Interviewer: The target is a DarT domain-containing protein from Pseudomonadota.

Target sequence: MSDANIREKYFVYHLTSVENLDGIFKEGLKPRAILENFTDVADSEILKKRKALNLDRYVPFHWFAANPFDGRVQLSRPKEKFVLISVFRSFAKQNDWKIIPRHPLADDAIQLLDYNAGFEAINWELMSTRDYQNPECKSVCMAECLSPEVVNPKNFSRIYAPNDEVSSLCEAKMRVAKLATPISVNPGMFL

Starting minibinder: MKKKLTQEEFSEMNKLMEEFFKKYNLSEEQQALVYEILEKYGPPRSVQDFREKLEKAKRELLAR

Folding the sequences together gives this model.
């Protein structure tokens, strides 16, 4: 019930390699640096559709941790250490972030919506079933929330690490950057 | 009228949550349970609203 209640969650999430954190803490979470990592794991046809809509200028977030997109990223890079950055959904809504209500299936156009319209367009009931063998459900679970601007580290709500080792790396980088973002260890939010 | 929270208000809500977790020495499982409880009360509309929701969540956590 609680884990299936994705519609009411407070946050959106961004998975990133710990190696990106120094740049993120210094300059903010930027579209282009993130998209280079994104291109390593995304289908070439999806990348073409995203480029056609200038989505390389947006910073993508997902609606829950341990979603299928983040799973694929982690499986494709098993030696990398990842963290999750959370941002309040109310911050995203207030700042007019855009929504892609599902990953497009074959021949579908990417549907990029304003926040309110996009939020209502998400099939929350299907998303909550998390049935990744159902292509429609998997597509819905890969819905995005997109920042049109660089996300300032002061607007990060919390950083999650999968274990104490990664948490310690993140703490050290945060200390250098003089940031006080809370860090939690939560293995269940990763693979 | 739309509620617009400032950057300082978002930061204060993050600080309140962290203080709450530390004050009660909550485990990762208990922290997840606090979020589950809070989500039932709806999104925070102000720092004061968030404070009130945290106090309600504390009472519900103790009742479980």
């Amino acid at each position: 019930m609680s884990d299936a209640n994705i519609r009411e969650k407070y946050f959106v999430y961004h998975l990133t390699s710990v190696e990106n954190l120094d740049g993120i803490f210094k300059e903010g979470l930027k579209p282009r640096a993130i998209l280079e990592n994104f291109t390593d794991v995304a289908d070439s046809e999806i990348l073409k559709k995203r480029k056609a809509l200038n989505l390389d200028r947006y910073v993508p977030f997902h609606w829950f941790a341990a979603n299928p997109f983040d799973g694929r990223v982690q499986l494709s890079r098993p030696k990398e250490k990842f963290v999750l950055i959370s941002v309040f959904r109310s911050f995203a809504k207030q700042n007019d972030w855009k929504i892609i209500p599902r990953h497009p299936l074959a021949d579908d156009a990417i549907q990029l919506l304003d926040y309110n319209a996009g939020f209502e367009a998400i099939n929350w009931e299907l998303m909550s079933t998390r049935d990744y063998q159902n292509p429609e459900c998997k597509s819905v679970c890969m819905a995005e929330c997109l920042s049109p601007e660089v996300v300032n580290p002061k607007n990060f709500s919390r950083i999650y690490a999968p274990n104490d080792e990664v948490s310690s790396l993140c703490e050290a980088k945060m200390r250098v950057a003089k940031l006080a973002t809370p860090i939690s260890v939560n293995p269940g939010m990763f693979l | 009228m739309k509620k617009k929270l400032t950057q300082e208000e978002f930061s204060e809500m993050n600080k309140l949550m962290e203080e709450f977790f530390k004050k009660y020495n909550l485990s990762e499982e208990q922290q997840a349970l606090v979020y589950e409880i809070l989500e039932k009360y709806g999104p925070p509309r102000s720092v004061q609203d968030f404070r009130e929701k945290l106090e309600k969540a504390k009472r519900e956590l103790l009742a479980r």

Designer: All structures and outcomes here are model predictions, so experiments might show different effects on binding.

Interviewer: The first round is E28L+G42M, in the binder's second helix and the loop after it. What happens?

Designer: Predicted affinity falls steeply. In the starting design, our template, Glu28 hydrogen-bonds to the backbone of the target's Val185, and Gly42 makes a backbone hydrogen bond to the target's Tyr10. The variant has no reliable pose. Leucine's side chain cannot hydrogen-bond and methionine may crowd the loop, but either could be responsible.

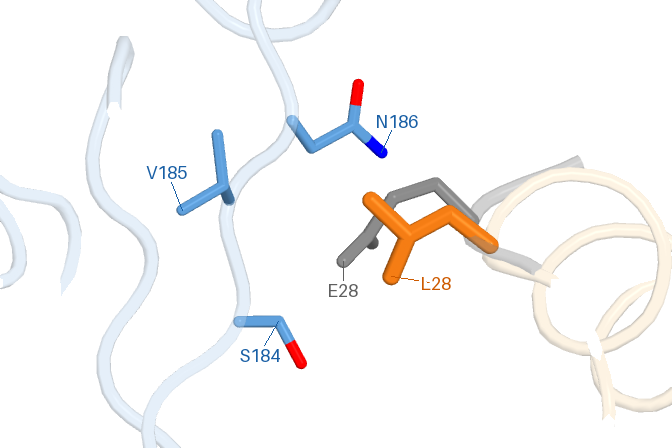
E28L laid onto the earlier design's pose, with the old side chain in gray, the new one in orange, and target residues Ser184, Val185 and Asn186 in blue. Dashes in these pictures mark polar contacts in a single prediction; the text follows the consensus of the predictions, so the two can differ.

Interviewer: What about G42N alone?

Designer: The modelled interface deteriorates badly, and the binder can no longer be placed with confidence. Asparagine keeps the backbone atoms that bond to the target's Tyr10, but glycine can adopt angles that other residues find costly. The loop may need that freedom, which would also fit the methionine result.

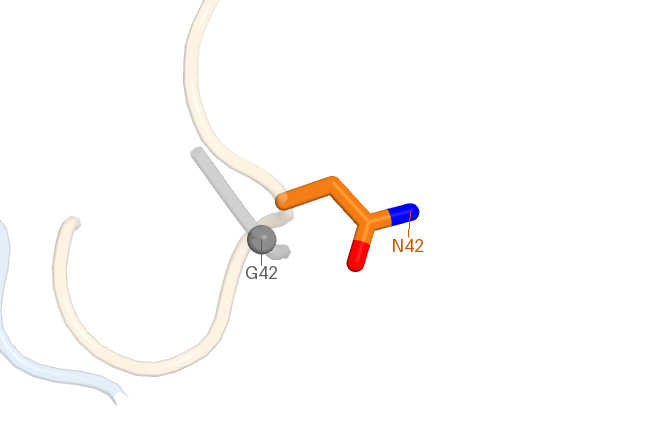
G42N, with no target residue near enough to be drawn.

Interviewer: And E39M+F50H, in the second and third helices?

Designer: That pair is predicted to impair binding severely. The binder's Glu39 lies against the target's Glu8, Lys9 and Tyr10, and its Phe50 also meets Tyr10. The new pose is too uncertain to interpret. Removing a charge beside a lysine could matter, as could a smaller, more polar ring, and this round cannot separate them.

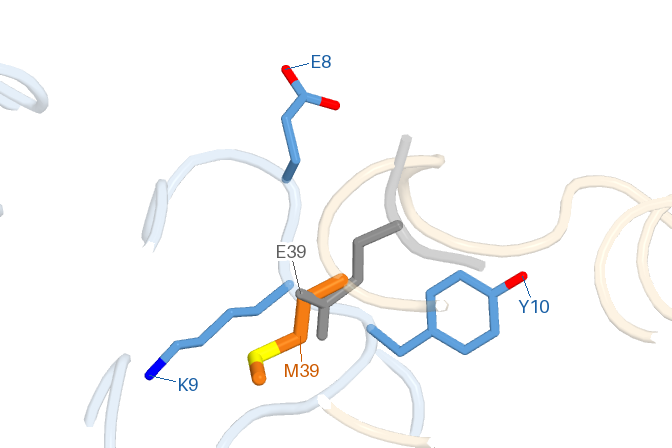
E39M beside the target's Glu8, Lys9 and Tyr10.

Interviewer: How does F10Y fare, in the first helix?

Designer: It is expected to hurt a great deal. The binder's Phe10 nestles among the target's Phe88, Ser90, Phe91 and Gln94, and with tyrosine no dependable pose emerges. I infer that this partly aromatic pocket lacks room or a bonding partner for the added hydroxyl.

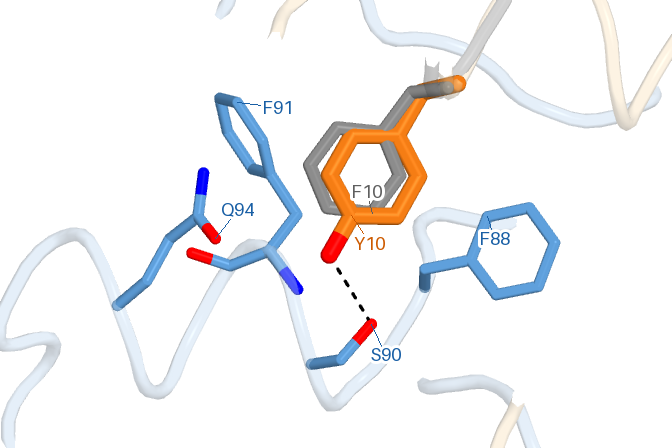
F10Y among the target's Phe88, Ser90, Phe91 and Gln94.

Interviewer: What does the same exchange do in the third helix, as F50Y?

Designer: Predicted affinity rises, and this becomes the template. The binder's Tyr50 rests against the target's Tyr10, just as phenylalanine does. The aromatic contact survives and the hydroxyl is evidently accommodated, but no new bond appears to explain the gain.

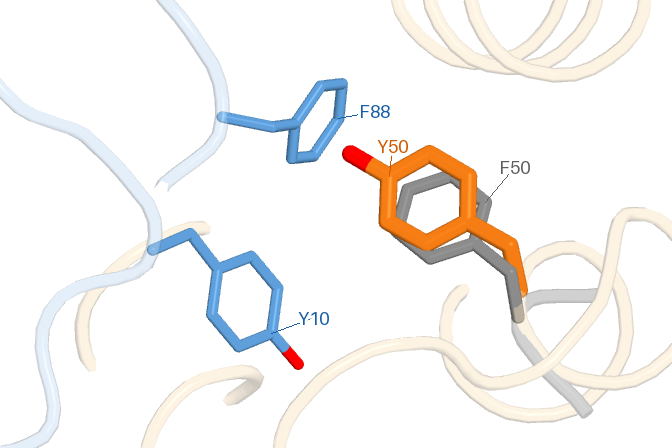
F50Y with the target's Tyr10 and Phe88.

Interviewer: Next is Y35Q, in the second helix.

Designer: It is predicted to diminish binding sharply. The binder's Tyr35 lays its ring against the target's Phe11 and hydrogen-bonds to Arg158. Glutamine gives up both and bonds to the target's Tyr160 instead. Elsewhere, the binder's Met17 settles against Arg158, while Glu39 loses touch with the target's Glu8. The new contacts seem a poor trade for a residue that does two jobs.

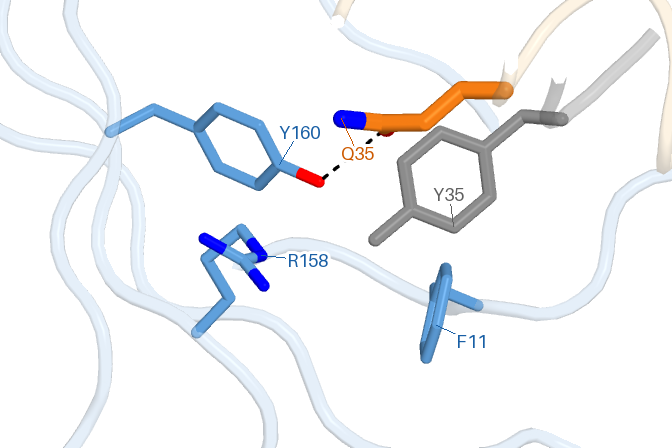
Y35Q near the target's Phe11, Arg158 and Tyr160.

Interviewer: What comes of M17Q, in the first helix?

Designer: The modelled interface deteriorates markedly. The binder's Met17 only grazes the target's Arg158. Glutamine brushes the target's Phe11, Phe88, Ser157 and Arg158, and the binder's Tyr50 gains contact with Phe88. Those changes hardly explain the loss. Perhaps methionine supports the binder's own packing, or a polar amide is costly so near aromatic rings.

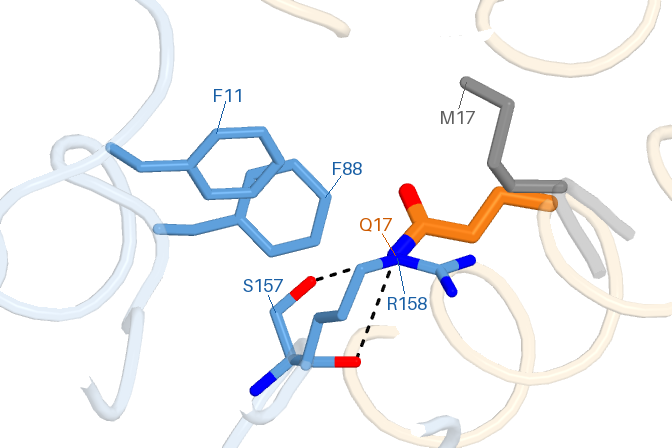
M17Q near the target's Phe11, Phe88, Ser157 and Arg158.

Interviewer: Suppose it comes with another first-helix substitution, as E8D+M17Q?

Designer: Again predicted affinity drops a long way. The binder's Glu8 has no lasting target contact, whereas Asp8 forms a salt bridge with the target's Lys154. Gln17 now hydrogen-bonds to the target's Ser157, and Tyr50 again reaches Phe88, but the binder's Tyr35 loses its bond to Arg158. Since M17Q is expected to hurt alone, it is the likelier cause. Added polar bonds need not mean a better design.

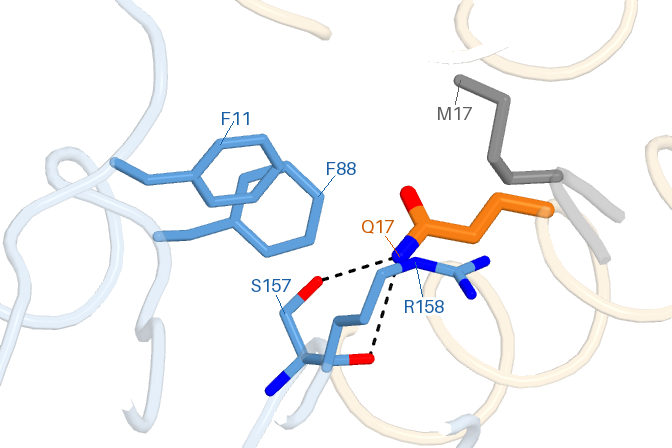
M17Q in the double variant, with the target's Phe11, Phe88, Ser157 and Arg158.

Interviewer: How about L5V+E28D, in the opening loop and second helix?

Designer: Together they are expected to hurt badly, and the binder's position becomes uncertain. In the template, Leu5 bonds through its backbone to the target's Gln94, and Glu28 leans on the target's Val185. Valine branches close to the backbone and might disturb the loop, while aspartate has less reach. Neither is tested alone.

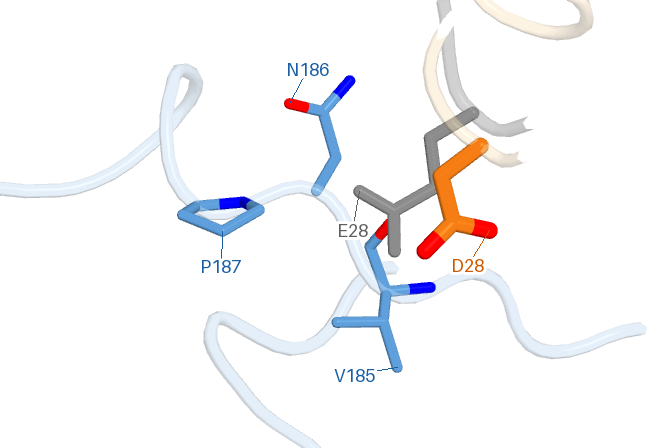
E28D beside the target's Val185, Asn186 and Pro187.

Interviewer: And L5N+P44G, both in binder loops?

Designer: These are predicted to impair binding heavily, leaving no trustworthy pose. Leu5 supplies that backbone bond to the target's Gln94, and Pro44 sits against the target's Tyr10. Asparagine sacrifices a nonpolar side chain, and glycine removes proline's ring and rigidity. Either might loosen a loop that needs to hold its shape.

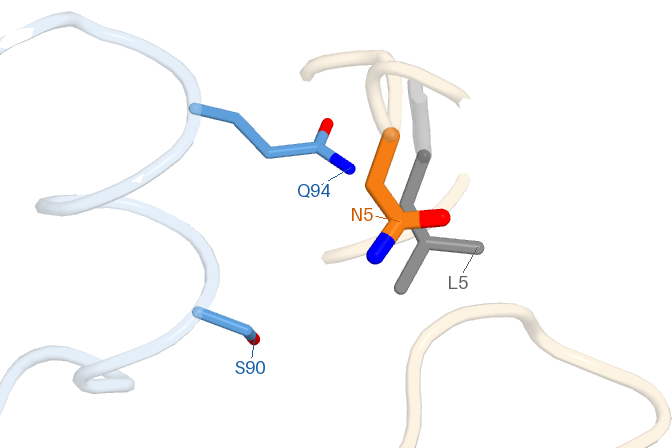
L5N near the target's Ser90 and Gln94.

Interviewer: What is the result of Q7S+N14T, in the first helix?

Designer: Predicted affinity falls. The binder's Gln7 lies along the target's Lys154 and Asn155, while the shorter serine only skims them and Phe91. Asn14 hydrogen-bonds to the target's Ser157 and the backbone of Phe156. Threonine touches Ser157 and Pro182 but makes neither bond. Both positions seem to lose useful reach, though their shares are unknown.

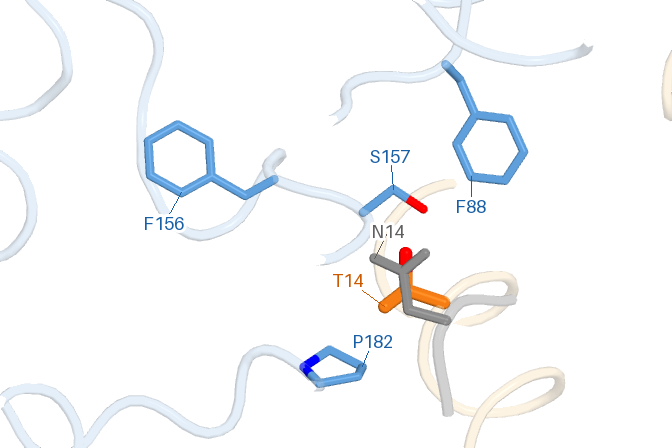
N14T with the target's Phe88, Phe156, Ser157 and Pro182.

Interviewer: Where does E8D+E39S lead?

Designer: The modelled interface improves, so both substitutions enter the template. The binder's Asp8, like the glutamate it replaces, has no persistent target contact here. Ser39 keeps contact with the target's Glu8 and Lys9, and the binder's Glu36 gains a salt bridge with Lys9. Removing a negative charge near the target's Glu8 may ease repulsion and free Lys9 for a new partner, but I cannot credit serine alone.

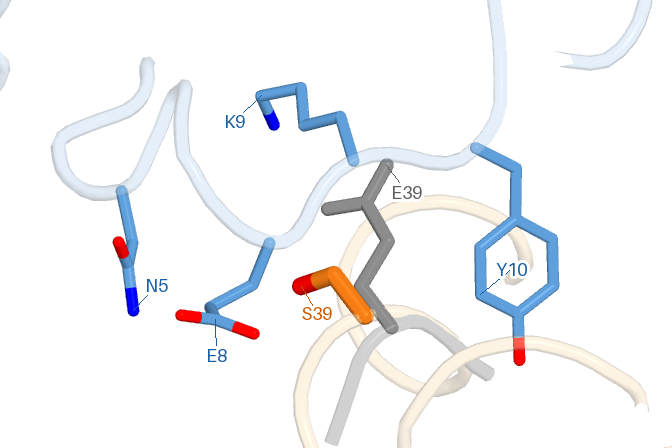
E39S beside the target's Asn5, Glu8, Lys9 and Tyr10.

Interviewer: What about Q7E+A32E, which adds an acid to each of the first two helices?

Designer: The pair is predicted to boost binding and is carried forward. The binder's Glu7 keeps glutamine's contact with the target's Lys154, and now also touches and hydrogen-bonds to Asn155. Ala32 has no regular partner, but Glu32 reaches the target's Asn186 with a hydrogen bond. The binder's Gln31 also gains one to the target's Ser184. Long carboxylate side chains plausibly suit these polar groups, though the gain belongs to the pair.

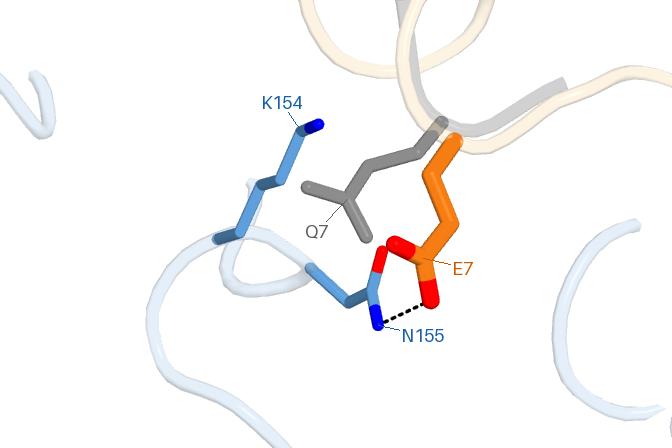
Q7E with the target's Lys154 and Asn155.

Interviewer: How does M13L+Y35F compare with that template?

Designer: Predicted affinity is much lower. Leu13 meets the target's Phe88 as methionine does, and Phe35 still lies against the target's Phe11. Without the hydroxyl, however, the bond to Arg158 disappears. The binder's Glu7 also loses some contact with Asn155. The missing hydroxyl is a reasonable suspect, since Y35Q loses the same bond, but leucine may contribute.

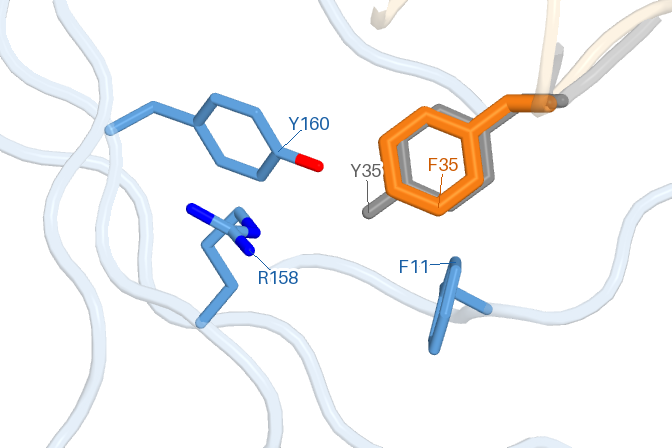
Y35F near the target's Phe11, Arg158 and Tyr160.

Interviewer: And F10Y+N14L, both in the first helix?

Designer: The modelled interface deteriorates drastically, with no convincing placement of the binder. Phe10 normally occupies the pocket by the target's Phe88 and Phe91, and leucine cannot reproduce Asn14's bonds to the target's Phe156 and Ser157. F10Y alone has a similar effect on an earlier template, so we learn little about leucine.

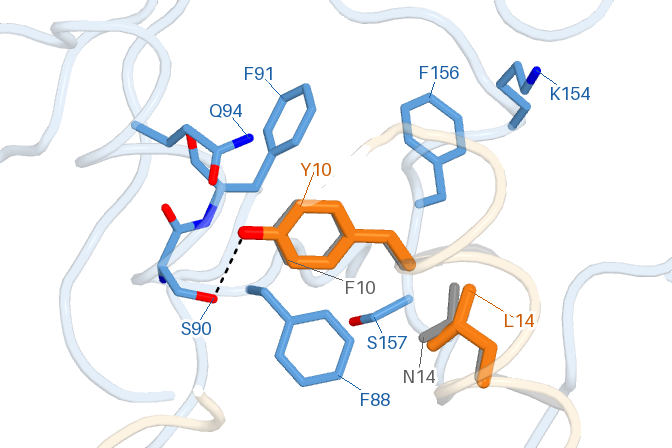
F10Y and N14L with the target's Phe88, Ser90, Phe91, Gln94, Lys154, Phe156 and Ser157.

Interviewer: What happens with K3R+Y35L, in the opening loop and second helix?

Designer: They are predicted to diminish binding greatly. The binder's Lys3 has no consistent contact, and arginine merely brushes the target's Gln94. Leu35 makes only glancing contact with the target's Phe11 and Tyr160, giving up tyrosine's ring packing and its bond to Arg158. The binder's Glu7 also loses hold of Asn155. K3R is not isolated, but the result fits a need for both ring and hydroxyl at position 35.

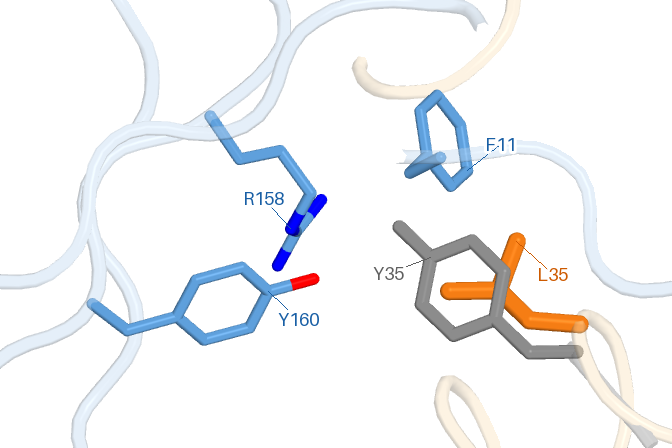
Y35L near the target's Phe11, Arg158 and Tyr160.

Interviewer: How does M17Q behave on the current template?

Designer: It is again expected to hurt substantially. Methionine's light touch on the target's Arg158 gives way to faint contacts with Phe11, Phe88, Ser157 and Arg158. The binder's Glu28 gains contact with the target's Ser184, but Gln31 loses its bond there, and Glu7 loses its bond to Asn155. Position 17 may influence how the helices sit, despite touching so little itself.

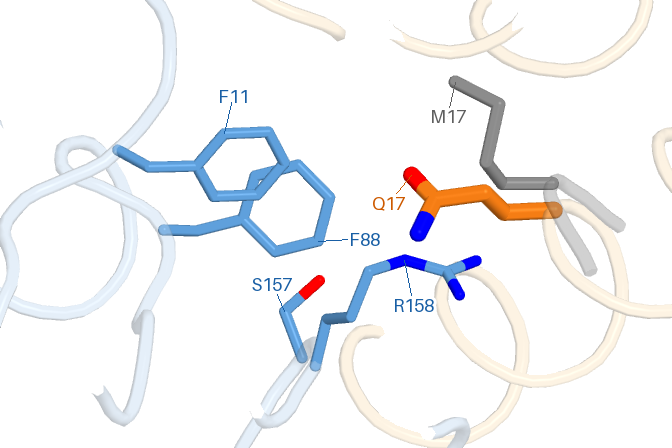
M17Q on the updated template, with the target's Phe11, Phe88, Ser157 and Arg158.

Interviewer: What of N14L+E36K, in the first and second helices?

Designer: Predicted affinity plunges, and no pose can be trusted. Leucine removes the amide that bonds to the target's Phe156 and Ser157. The binder's Glu36 sits near the target's like-charged Asp3 but forms a salt bridge with Lys9, so lysine could relieve one repulsion while creating another. Either substitution could account for the loss.

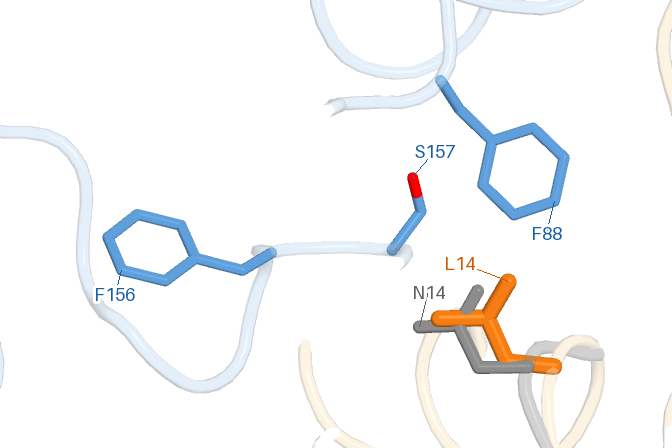
N14L with the target's Phe88, Phe156 and Ser157.

Interviewer: Which design comes out best overall?

Designer: The one carrying Q7E+E8D+A32E+E39S+F50Y. It is predicted to bind far better than the start, with a confidently modelled interface. In that model, the binder's Ser39 also hydrogen-bonds to the target's Asn5, and Glu28 rests against Asn186.

Final sequence: MKKKLTEDEFSEMNKLMEEFFKKYNLSEEQQELVYEILSKYGPPRSVQDYREKLEKAKRELLAR

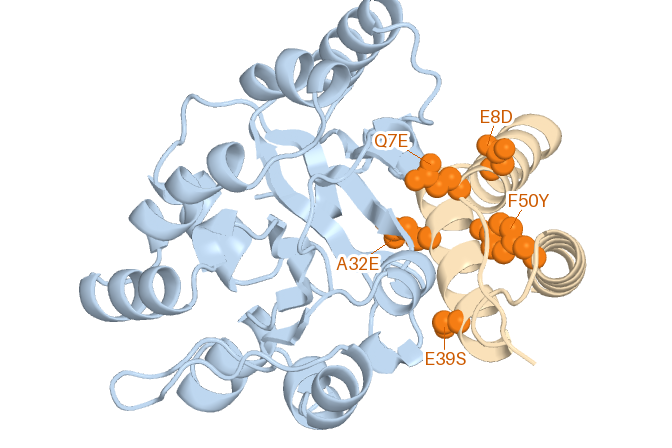
The whole final complex, with the target in pale blue, the binder in pale orange, and side chains that differ from the start as orange spheres.

Interviewer: So what does this target want from a binder?

Designer: The predictions favor aromatic anchors with the hydroxyl chosen to suit each site. That means phenylalanine at binder position 10, by the target's Phe88 and Phe91, tyrosine at 35, spanning Phe11 and Arg158, and tyrosine at 50, against Tyr10. They also favor keeping the binder's Gly42 and Met17 and, on evidence from paired substitutions only, Asn14 for its bonds to Phe156 and Ser157.

Around these, the best model has binder glutamates at 7 and 32 reaching the target's Asn155 and Asn186, and a small serine at 39, with Glu36 pairing with the target's Lys9. The binder's Glu18 and Phe21 engage Arg158 and Leu38 holds Tyr10, though none of these is varied.

The predictions argue against a hydroxyl on binder residue 10, glutamine at 17, and replacing Tyr35 or Gly42. Less certainly, they discourage changing the binder's Leu5, Asn14, Glu28 or Pro44, or reversing the charge at 36.